Edits to a minibinder against a Bacteroidota NifU C-terminal domain protein

The starting design was a 92-residue helical minibinder that laid its first two helices against a largely helical face of the target, the NIF system FeS cluster assembly NifU C-terminal domain-containing protein from Bacteroidota.

Target sequence: MSTSEKKELLQRIDLALNDVRPHLKVDGGNVEVVDVTEDNIVKIKWLGACENCNMSVMTMRAGIEQALRSKIPQIQSVEAVNGIELS

Starting design: NEEDEEDEENEESLEPKIVYLFLIFLKLRRIVRKRGGGNGDAKKLIEKIDKNFFRAFELIRKDGNAPPEFKKDIKEVIKLLDKLEKAIEKLQ

Structure prediction before any mutation:
């Protein structure tokens, strides 16, 4: 995909993430989109400190993935570049 | 049918509904955390709902369609979310 198409897609992804941001912010967190690949894999980064990090990170990522795909059907998947869950 | 815009047997995806339910779940889970007085009921419900969501999300990710297991998981999530709301009302 072209550089211009990539920039537009990143903006659409960022806007779509606003649906989940209020729920992350109330937990002291946030999320940003850092990249989208040629295969339409979205790379996100968790921001902020999670005051309760005992939730399932896999479920949260999966839910965001479906939220993005619901608005932008071309999205294949979502991957986090950093971990939220601590051992 | 003008009486029912959406047939219950329509192949309309449940993916938009699961996203809505997930957002509700996130809100309810935070309320339990904030109230700190949580008994085992609310926490056990959150764990069960978490597992149901993960399984449902994985089913539509892998298949792309809404198989029967997905519909079952969504119906269960709706019931569990209702129970979680009631459990939250009992928290101080």
């Amino acid at each position: 995909m072209s550089t211009s198409e990539k920039k537009e897609l990143l903006q659409r992804i960022d806007l779509a993430l606003n649906d989940v941001r209020p729920h992350l912010k109330v937990d002291g967190g946030n999320v940003e989109v850092v990249d989208v690949t040629e295969d339409n894999i979205v790379k996100i980064k968790w921001l902020g400190a999670c005051e309760n990090c005992n939730m399932s990170v896999m479920t949260m990522r999966a839910g965001i993935e479906q939220a993005l795909r619901s608005k932008i059907p071309q999205i294949q998947s979502v991957e986090a570049v950093n971990g939220i869950e601590l051992s | 049918n003008e009486e029912d815009e959406e047939d219950e047997e329509n192949e309309e995806s449940l993916e938009p509904k699961i996203v809505y339910l997930f957002l509700i779940f996130l809100k309810l889970r935070r309320i339990v955390r904030k109230r700190g007085g949580g008994n085992g009921d609310a926490k056990k419900l959150i764990e069960k709902i978490d597992k149901n969501f993960f399984r449902a999300f994985e089913l539509i990710r892998k298949d792309g369609n809404a198989p029967p297991e997905f519909k079952k998981d969504i119906k269960e999530v709706i019931k569990l979310l209702d129970k979680l709301e009631k459990a939250i009302e009992k928290l101080q």

Along binder helix 1, V19 rested on target Q66 and A67, F22 on target T59, M60 and G63, L26 on target H23, and R30 on target V26. Binder R29 and R33 both formed salt bridges with target D27. From helix 2, D50 hydrogen-bonded to target T59, F54 covered target M58 and T59, F57 lay across target A62, G63 and Q66, and R61 paired with target E65.

All structures, and all judgments of stronger, weaker or unchanged binding, came from computation rather than measurement. Below, residues belong to the binder unless marked as the target's.

Design 1. R33K with F57Q gave a poorer predicted binder than the starting design. K33 kept the salt bridge to target D27 and added contacts with target V26 and the N52 backbone. Q57 touched only target A62, where the phenylalanine had also covered G63 and Q66. A polar amide may have suited that patch less well than a hydrophobic group, though the two edits were not separated.

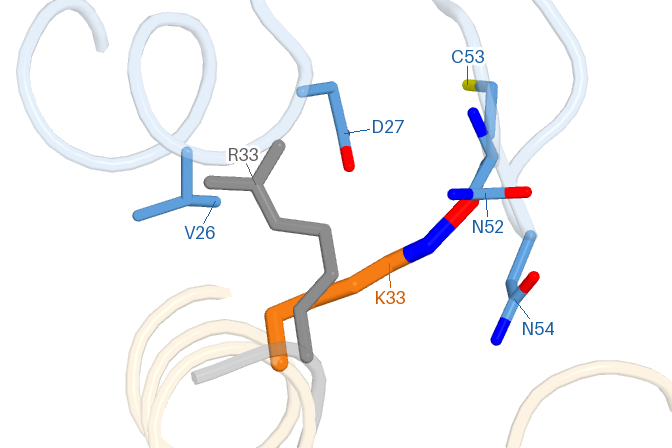
R33K near target V26, D27 and N52, with the old binder laid onto the new pose; old side chains are gray, new ones orange and target residues blue. Only one of the repeated predictions is pictured each time, with dashes for its possible hydrogen bonds; some don't hold up in repeat predictions, and the text doesn't count them.

Design 2. L26V, K27F, R29L and R33E were together predicted to weaken binding. V26 and F27 both found packing around target H23, and L29 stayed on target M55. Both salt bridges to target D27 disappeared, however, and E33 hydrogen-bonded to target N54 instead. The added packing probably could not make up for depriving the aspartate of its positive partners.

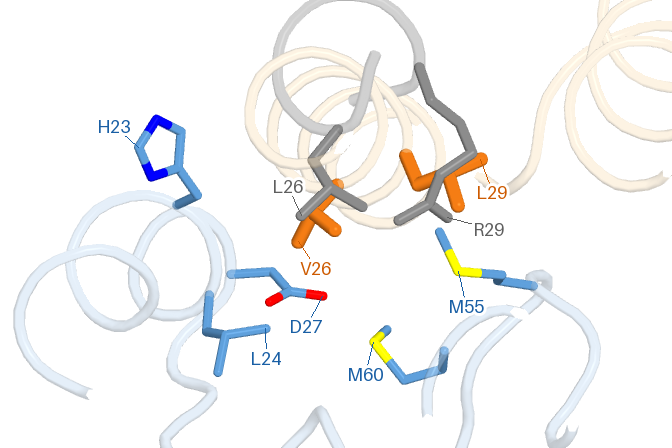
L26V and R29L with target H23, L24, D27, M55 and M60.

Design 3. With E15D, F22D, L26F and R29I, predicted binding was greatly reduced. The binder could not be placed with confidence, so only the old contacts offered clues. F22D put a charge where a ring had packed against target T59, M60 and G63, and R29I removed a partner of target D27. Either could have been costly.

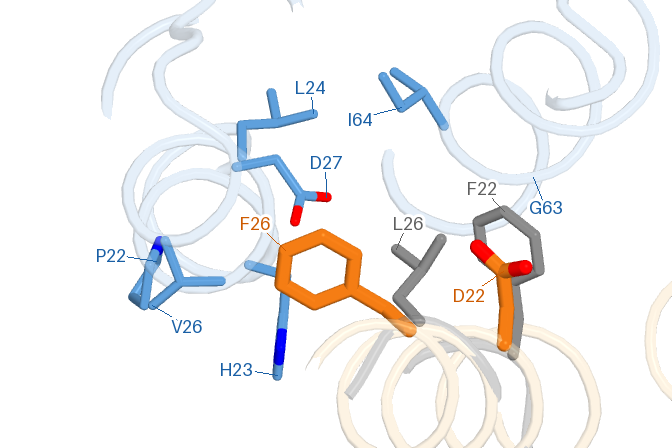
L26F and F22D laid onto the earlier pose, near target H23, L24, G63 and I64.

Design 4. The combination of F22H, K27P, R30W and R33Q was expected to hurt badly, and it yielded no reliable pose. Proline lacks the backbone NH needed within a helix, so P27 may have distorted helix 1. The other edits made position 22 more polar, put a bulky ring beside target V26 and withdrew a charge from target D27.

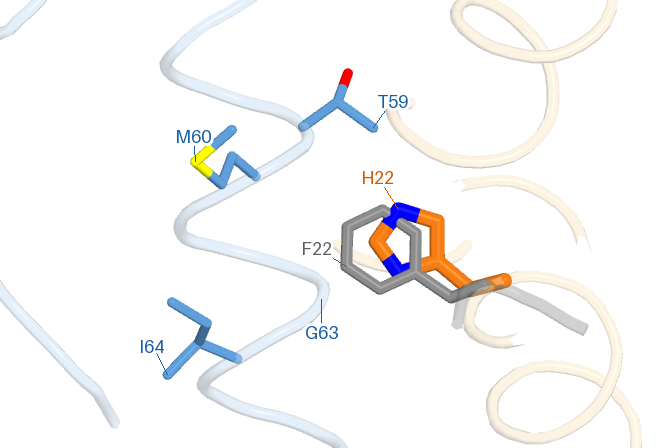
F22H laid onto the earlier pose, among target T59, M60, G63 and I64.

Design 5. E15R and R33K produced a better predicted binder, which replaced the start as the working design. E15 had made no lasting contact, whereas R15 hydrogen-bonded to target Q66 and lay against target R69 and S70, despite the like charge of R69. K33 preserved the salt bridge to target D27 and leaned on target V26. Since R33K had also appeared in design 1, the new reach of R15 seemed the likelier source of the gain, but neither edit was tested alone.

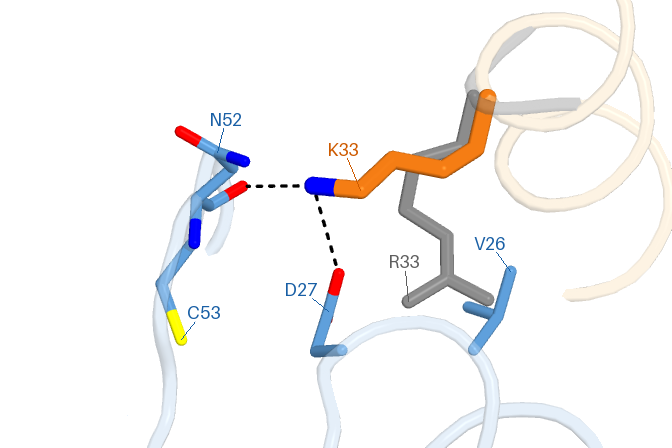
R33K beside target V26, D27, N52 and C53, with the old binder laid onto the new pose.

Design 6. F22S, R29E, K33R and F57I were predicted to weaken binding severely. No dependable complex emerged. Serine was presumably too small and polar to replace F22 against target M55, M60 and G63, and R29E turned a salt-bridge partner of target D27 into a like charge.

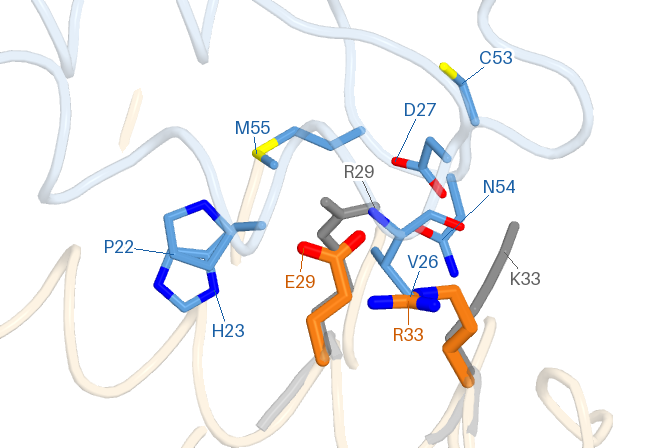
R29E and K33R laid onto the earlier pose, near target V26, D27, N54 and M55.

Design 7. After K17R, K27E, R35L and I88V, predicted binding was improved, and all four edits entered the working design. Positions 17 and 35 in helix 1 and 88 in helix 3 had no consistent contact with the target before or after. E27 only grazed target H23, against which K27 had packed. The contacts did not explain the improvement.

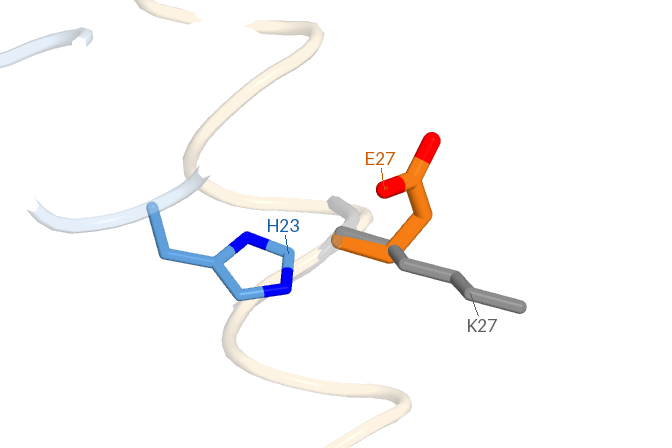
K27E next to target H23.

Design 8. E27D, R29K, R30N and F54W made a poorer predicted binder than the working design. D27 gained a hydrogen bond to target H23, and W54 covered target M58 and T59 as F54 had. However, K29 lost the salt bridge to target D27, and N30 no longer reached target P22. Polar links from L26, D50 and E58 to the target also vanished. The length of the two arginines may have helped to seat the binder.

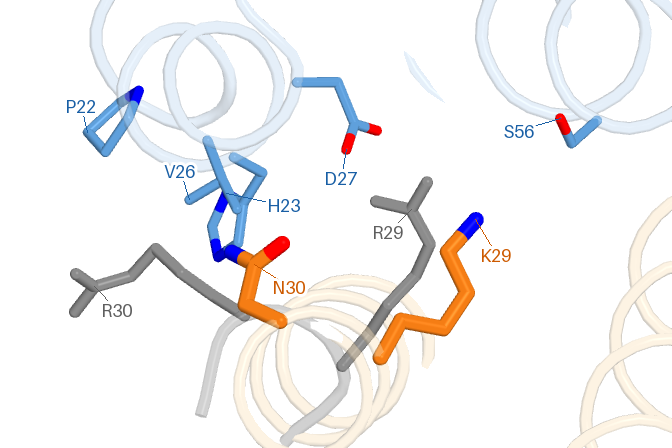
R30N and R29K with target P22, H23, V26, D27 and S56.

Design 9. Pairing L23I with R61N was expected to hurt. I23, like the leucine before it, only brushed the target near D19. In helix 2, N61 made a hydrogen bond to target E65 in place of the arginine's salt bridge and packing, and the bridge between binder E58 and target R61 was lost too. Giving up two charge pairs was the most plausible cost.

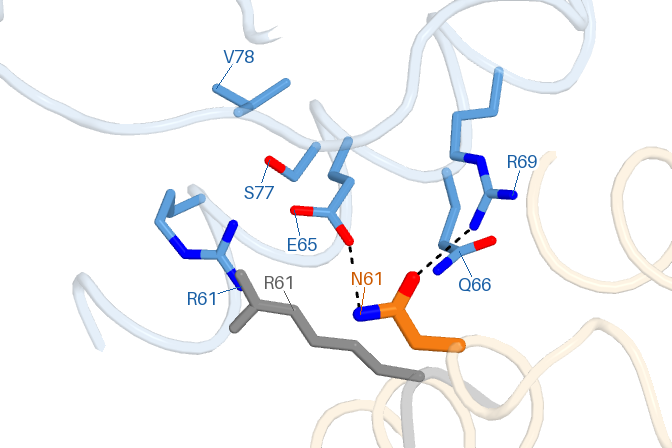
Binder R61N with target R61, E65, Q66 and R69.

Design 10. R15I, L23Q, L26F and F57M sharply reduced predicted binding and left the binder's placement uncertain. Isoleucine could not supply the side-chain hydrogen bond that R15 had made to target Q66. L26 had fitted against target H23 and M60, where a rigid ring may have been too large, although the four edits could not be disentangled.

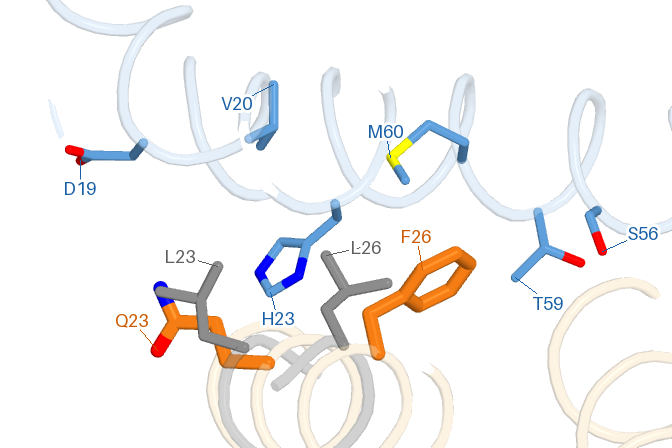
L26F and L23Q with target D19, V20, H23 and M60.

Design 11. L23F, G40R, F57L and E89D were predicted to strengthen binding, and this became the working design. Where L23 had skimmed target D19, F23 settled against target D19, V20 and A67, spanning two helices. L57 retained only target A62, while R40 and D89 made no steady contact. Elsewhere, I18 met target Q66 and R29 hydrogen-bonded to the backbone of target H23, though D50 stopped packing against target T59. The ring at 23 probably filled space that leucine had left open, but its effect was not isolated.

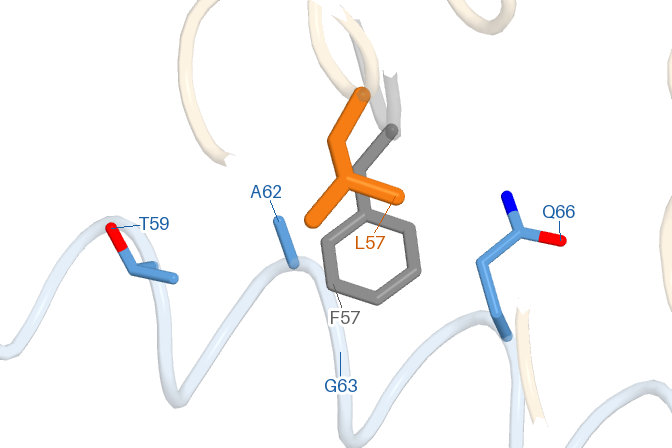
F57L with target T59, A62, G63 and Q66.

Design 12. R15Y, I18F, L26F and E58L resulted in a far poorer predicted binder, with no trustworthy pose. Three aromatic rings replaced side chains already fitted to the target, those at 15 and 18 against Q66 and that at 26 against H23, M55 and M60. E58L also removed the charge that had paired with target R61. L26F had now appeared in three designs that could not be placed, which suggested crowding without proving it.

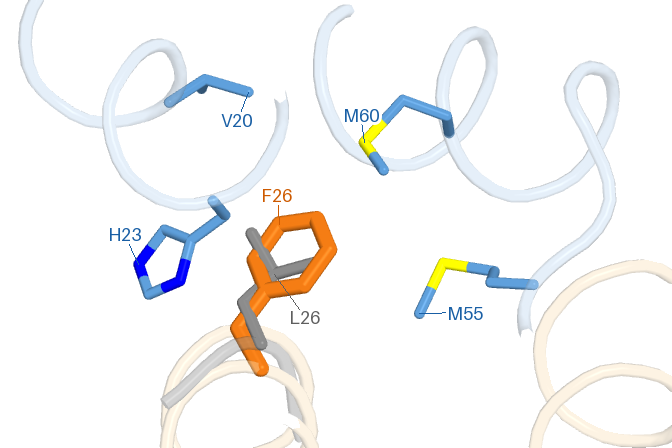
L26F among target V20, H23, M55 and M60.

Design 13. Together, R15H, F22Y, R30M and I46N were expected to hurt greatly. The modelling gave no firm binding position. F22 had lain on target M60 and G63, where a tyrosine hydroxyl might have been buried without a partner. The other edits put further contacts at risk: R15 with target Q66, R30 with target H23 and V26, and I46 with target N54.

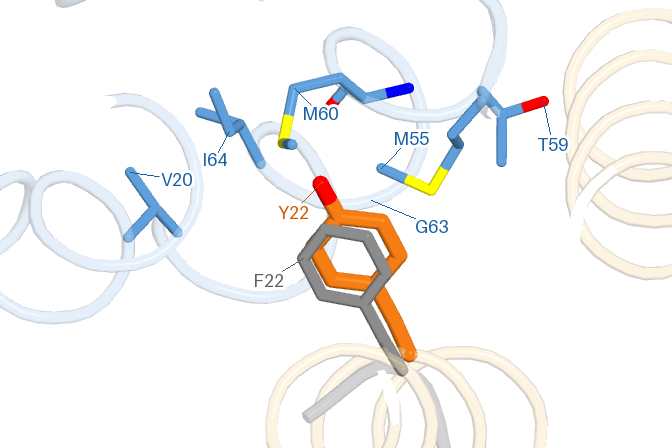
F22Y laid onto the earlier pose, near target V20, M60, G63 and I64.

Design 14. With E11D, R15N, K33H and R61K, predicted binding fell steeply. D11 lost its contacts with target Q66 and R69. N15 still hydrogen-bonded to target Q66 but gave up the arginine's packing. H33 kept only target V26, losing D27 and N52, and K61 did not hold the salt bridge to target E65. Every edit shortened a side chain, and the combined loss of reach was the likely cause.

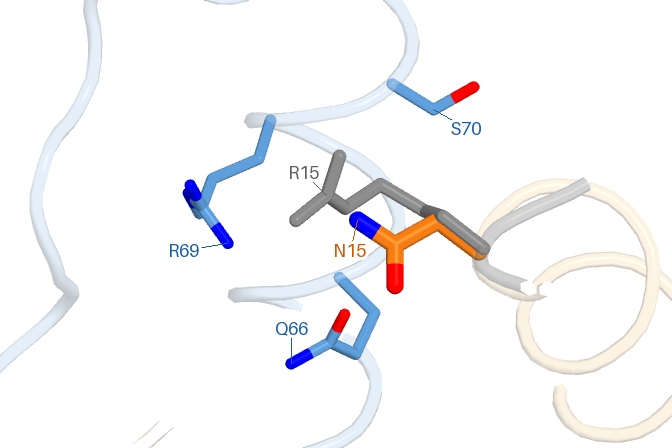
R15N beside target Q66, R69 and S70.

Design 15. V19T and D50E were predicted to weaken binding by a wide margin. T19 exchanged valine's packing against target Q66 and A67 for hydrogen bonds to the target backbone at A62 and A67 and a contact with G63. D50 had hydrogen-bonded to target S56 and T59, whereas E50, one carbon longer, merely grazed target M58. The binder shifted, taking F22 off target M60 and F23 off target D19. Even edits that conserved shape or charge appeared able to disturb this close fit.

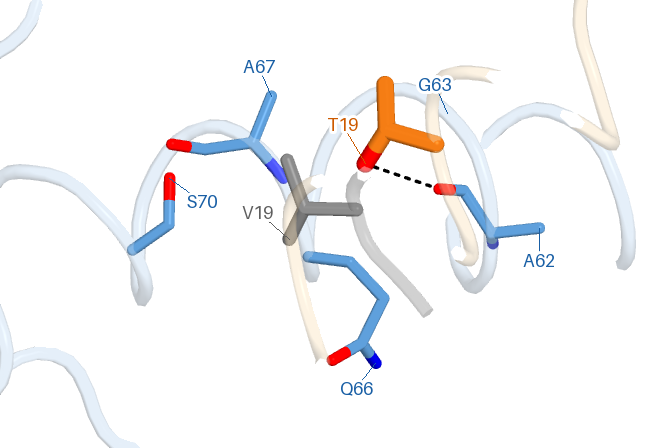
V19T with target A62, G63, Q66, A67 and S70.

Design 16. D4N, K33R, I46F and K86E gave a poorer predicted binder. Positions 4 and 86 stayed out of regular contact. R33 kept the bridge to target D27 and touched target M55, but lost lysine's contacts with target V26 and N52. F46 lay on target M55 and S56 rather than N54, while F25 left target M55, F23 left target A67, and L26 lost its backbone hydrogen bond to target H23. The two larger side chains may have competed with helix 1's existing packing around the methionine.

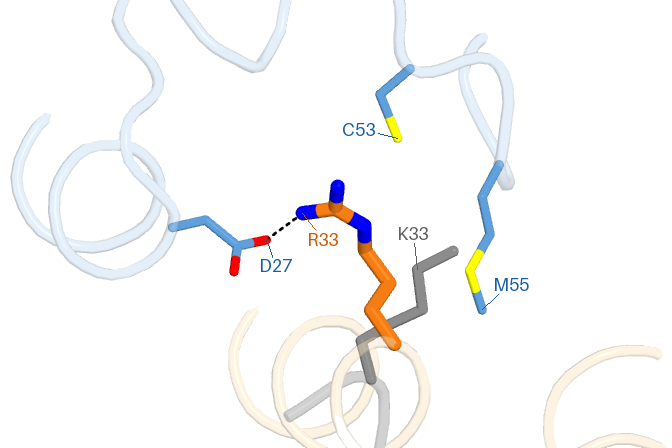
K33R near target D27, C53 and M55, with the old binder laid onto the new pose.

Design 17. E6K and E11R left predicted binding essentially unchanged, and neither was carried forward. Loop position 6 had no stable target contact in either form. R11 lost the glutamate's hydrogen bond to target Q66 and salt bridge to target R69, while L57 and I60 picked up packing around target Q66. Either the contacts of E11 were worth little or the new packing offset their loss.

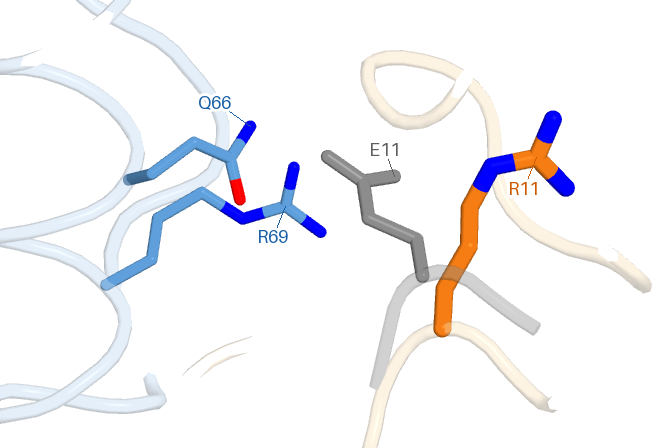
E11R with target Q66 and R69.

Design 18. E11Q, F22Y, R29K and F53W greatly reduced predicted binding, and no convincing pose was found. Tyrosine again added a hydroxyl near target M60 and G63, and tryptophan added bulk near target T59. Lysine was also unlikely to reproduce the network of R29, which had bonded to target H23, D27 and N54 at once.

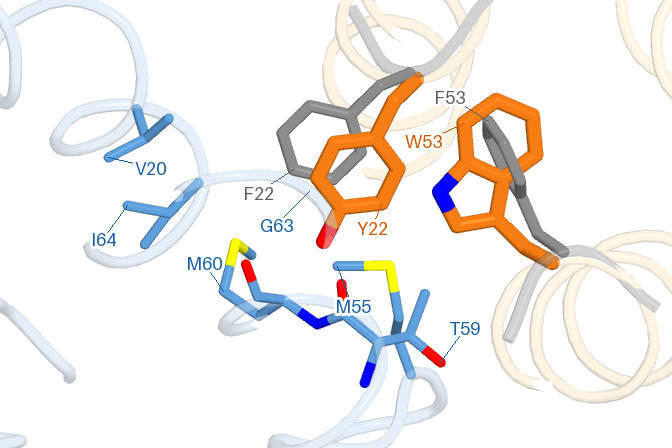
F22Y and F53W laid onto the earlier pose, near target M55, T59, M60 and G63.

The best design overall was design 11, a far better predicted binder than the start, with a confidently modelled interface. It carried E15R and R33K from design 5, K17R, K27E, R35L and I88V from design 7, and its own L23F, G40R, F57L and E89D.

Final design: NEEDEEDEENEESLRPRIVYLFFIFLELRRIVKKLGGGNRDAKKLIEKIDKNFFRALELIRKDGNAPPEFKKDIKEVIKLLDKLEKAVDKLQ

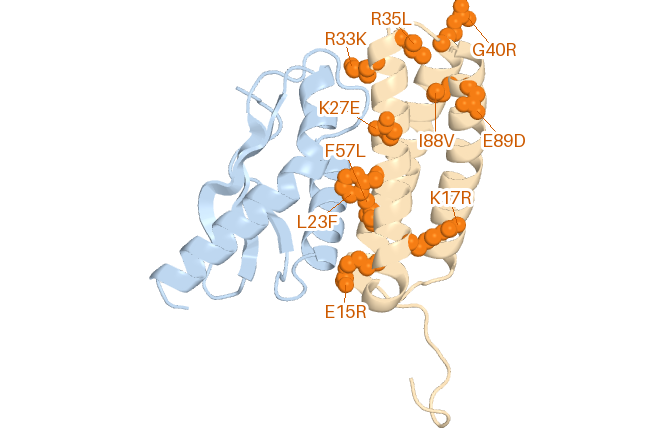
The final complex, with the target pale blue, the binder pale orange and side chains that differ from the start shown as orange spheres.

Against this target, the predictions favored a hydrophobic center on binder helix 1: valine at 19 against target Q66 and A67, phenylalanine at 22 over target M60 and G63, phenylalanine at 23 across target D19, V20 and A67, and leucine at 26 against target H23, M55 and M60. Helix 2 extended it with F54 on target M58 and T59 and a hydrophobic residue at 57, where leucine was enough.

Around that center, they favored charged side chains of suitable length. R29 and K33 shared target D27, R30 lay along target H23 and V26, and R15 reached target Q66. The short D50 bonded to target S56 and T59, while binder E58 and R61 paired with target R61 and E65, respectively.

The predictions argued against polar replacements at 19 or 22, phenylalanine at 26, proline within helix 1, a longer acid at 50, and shortening or neutralizing the basic residues at the rim. Every design combined several edits, so these preferences remained inferences, best supported where the pattern recurred, as at positions 22, 26 and 29.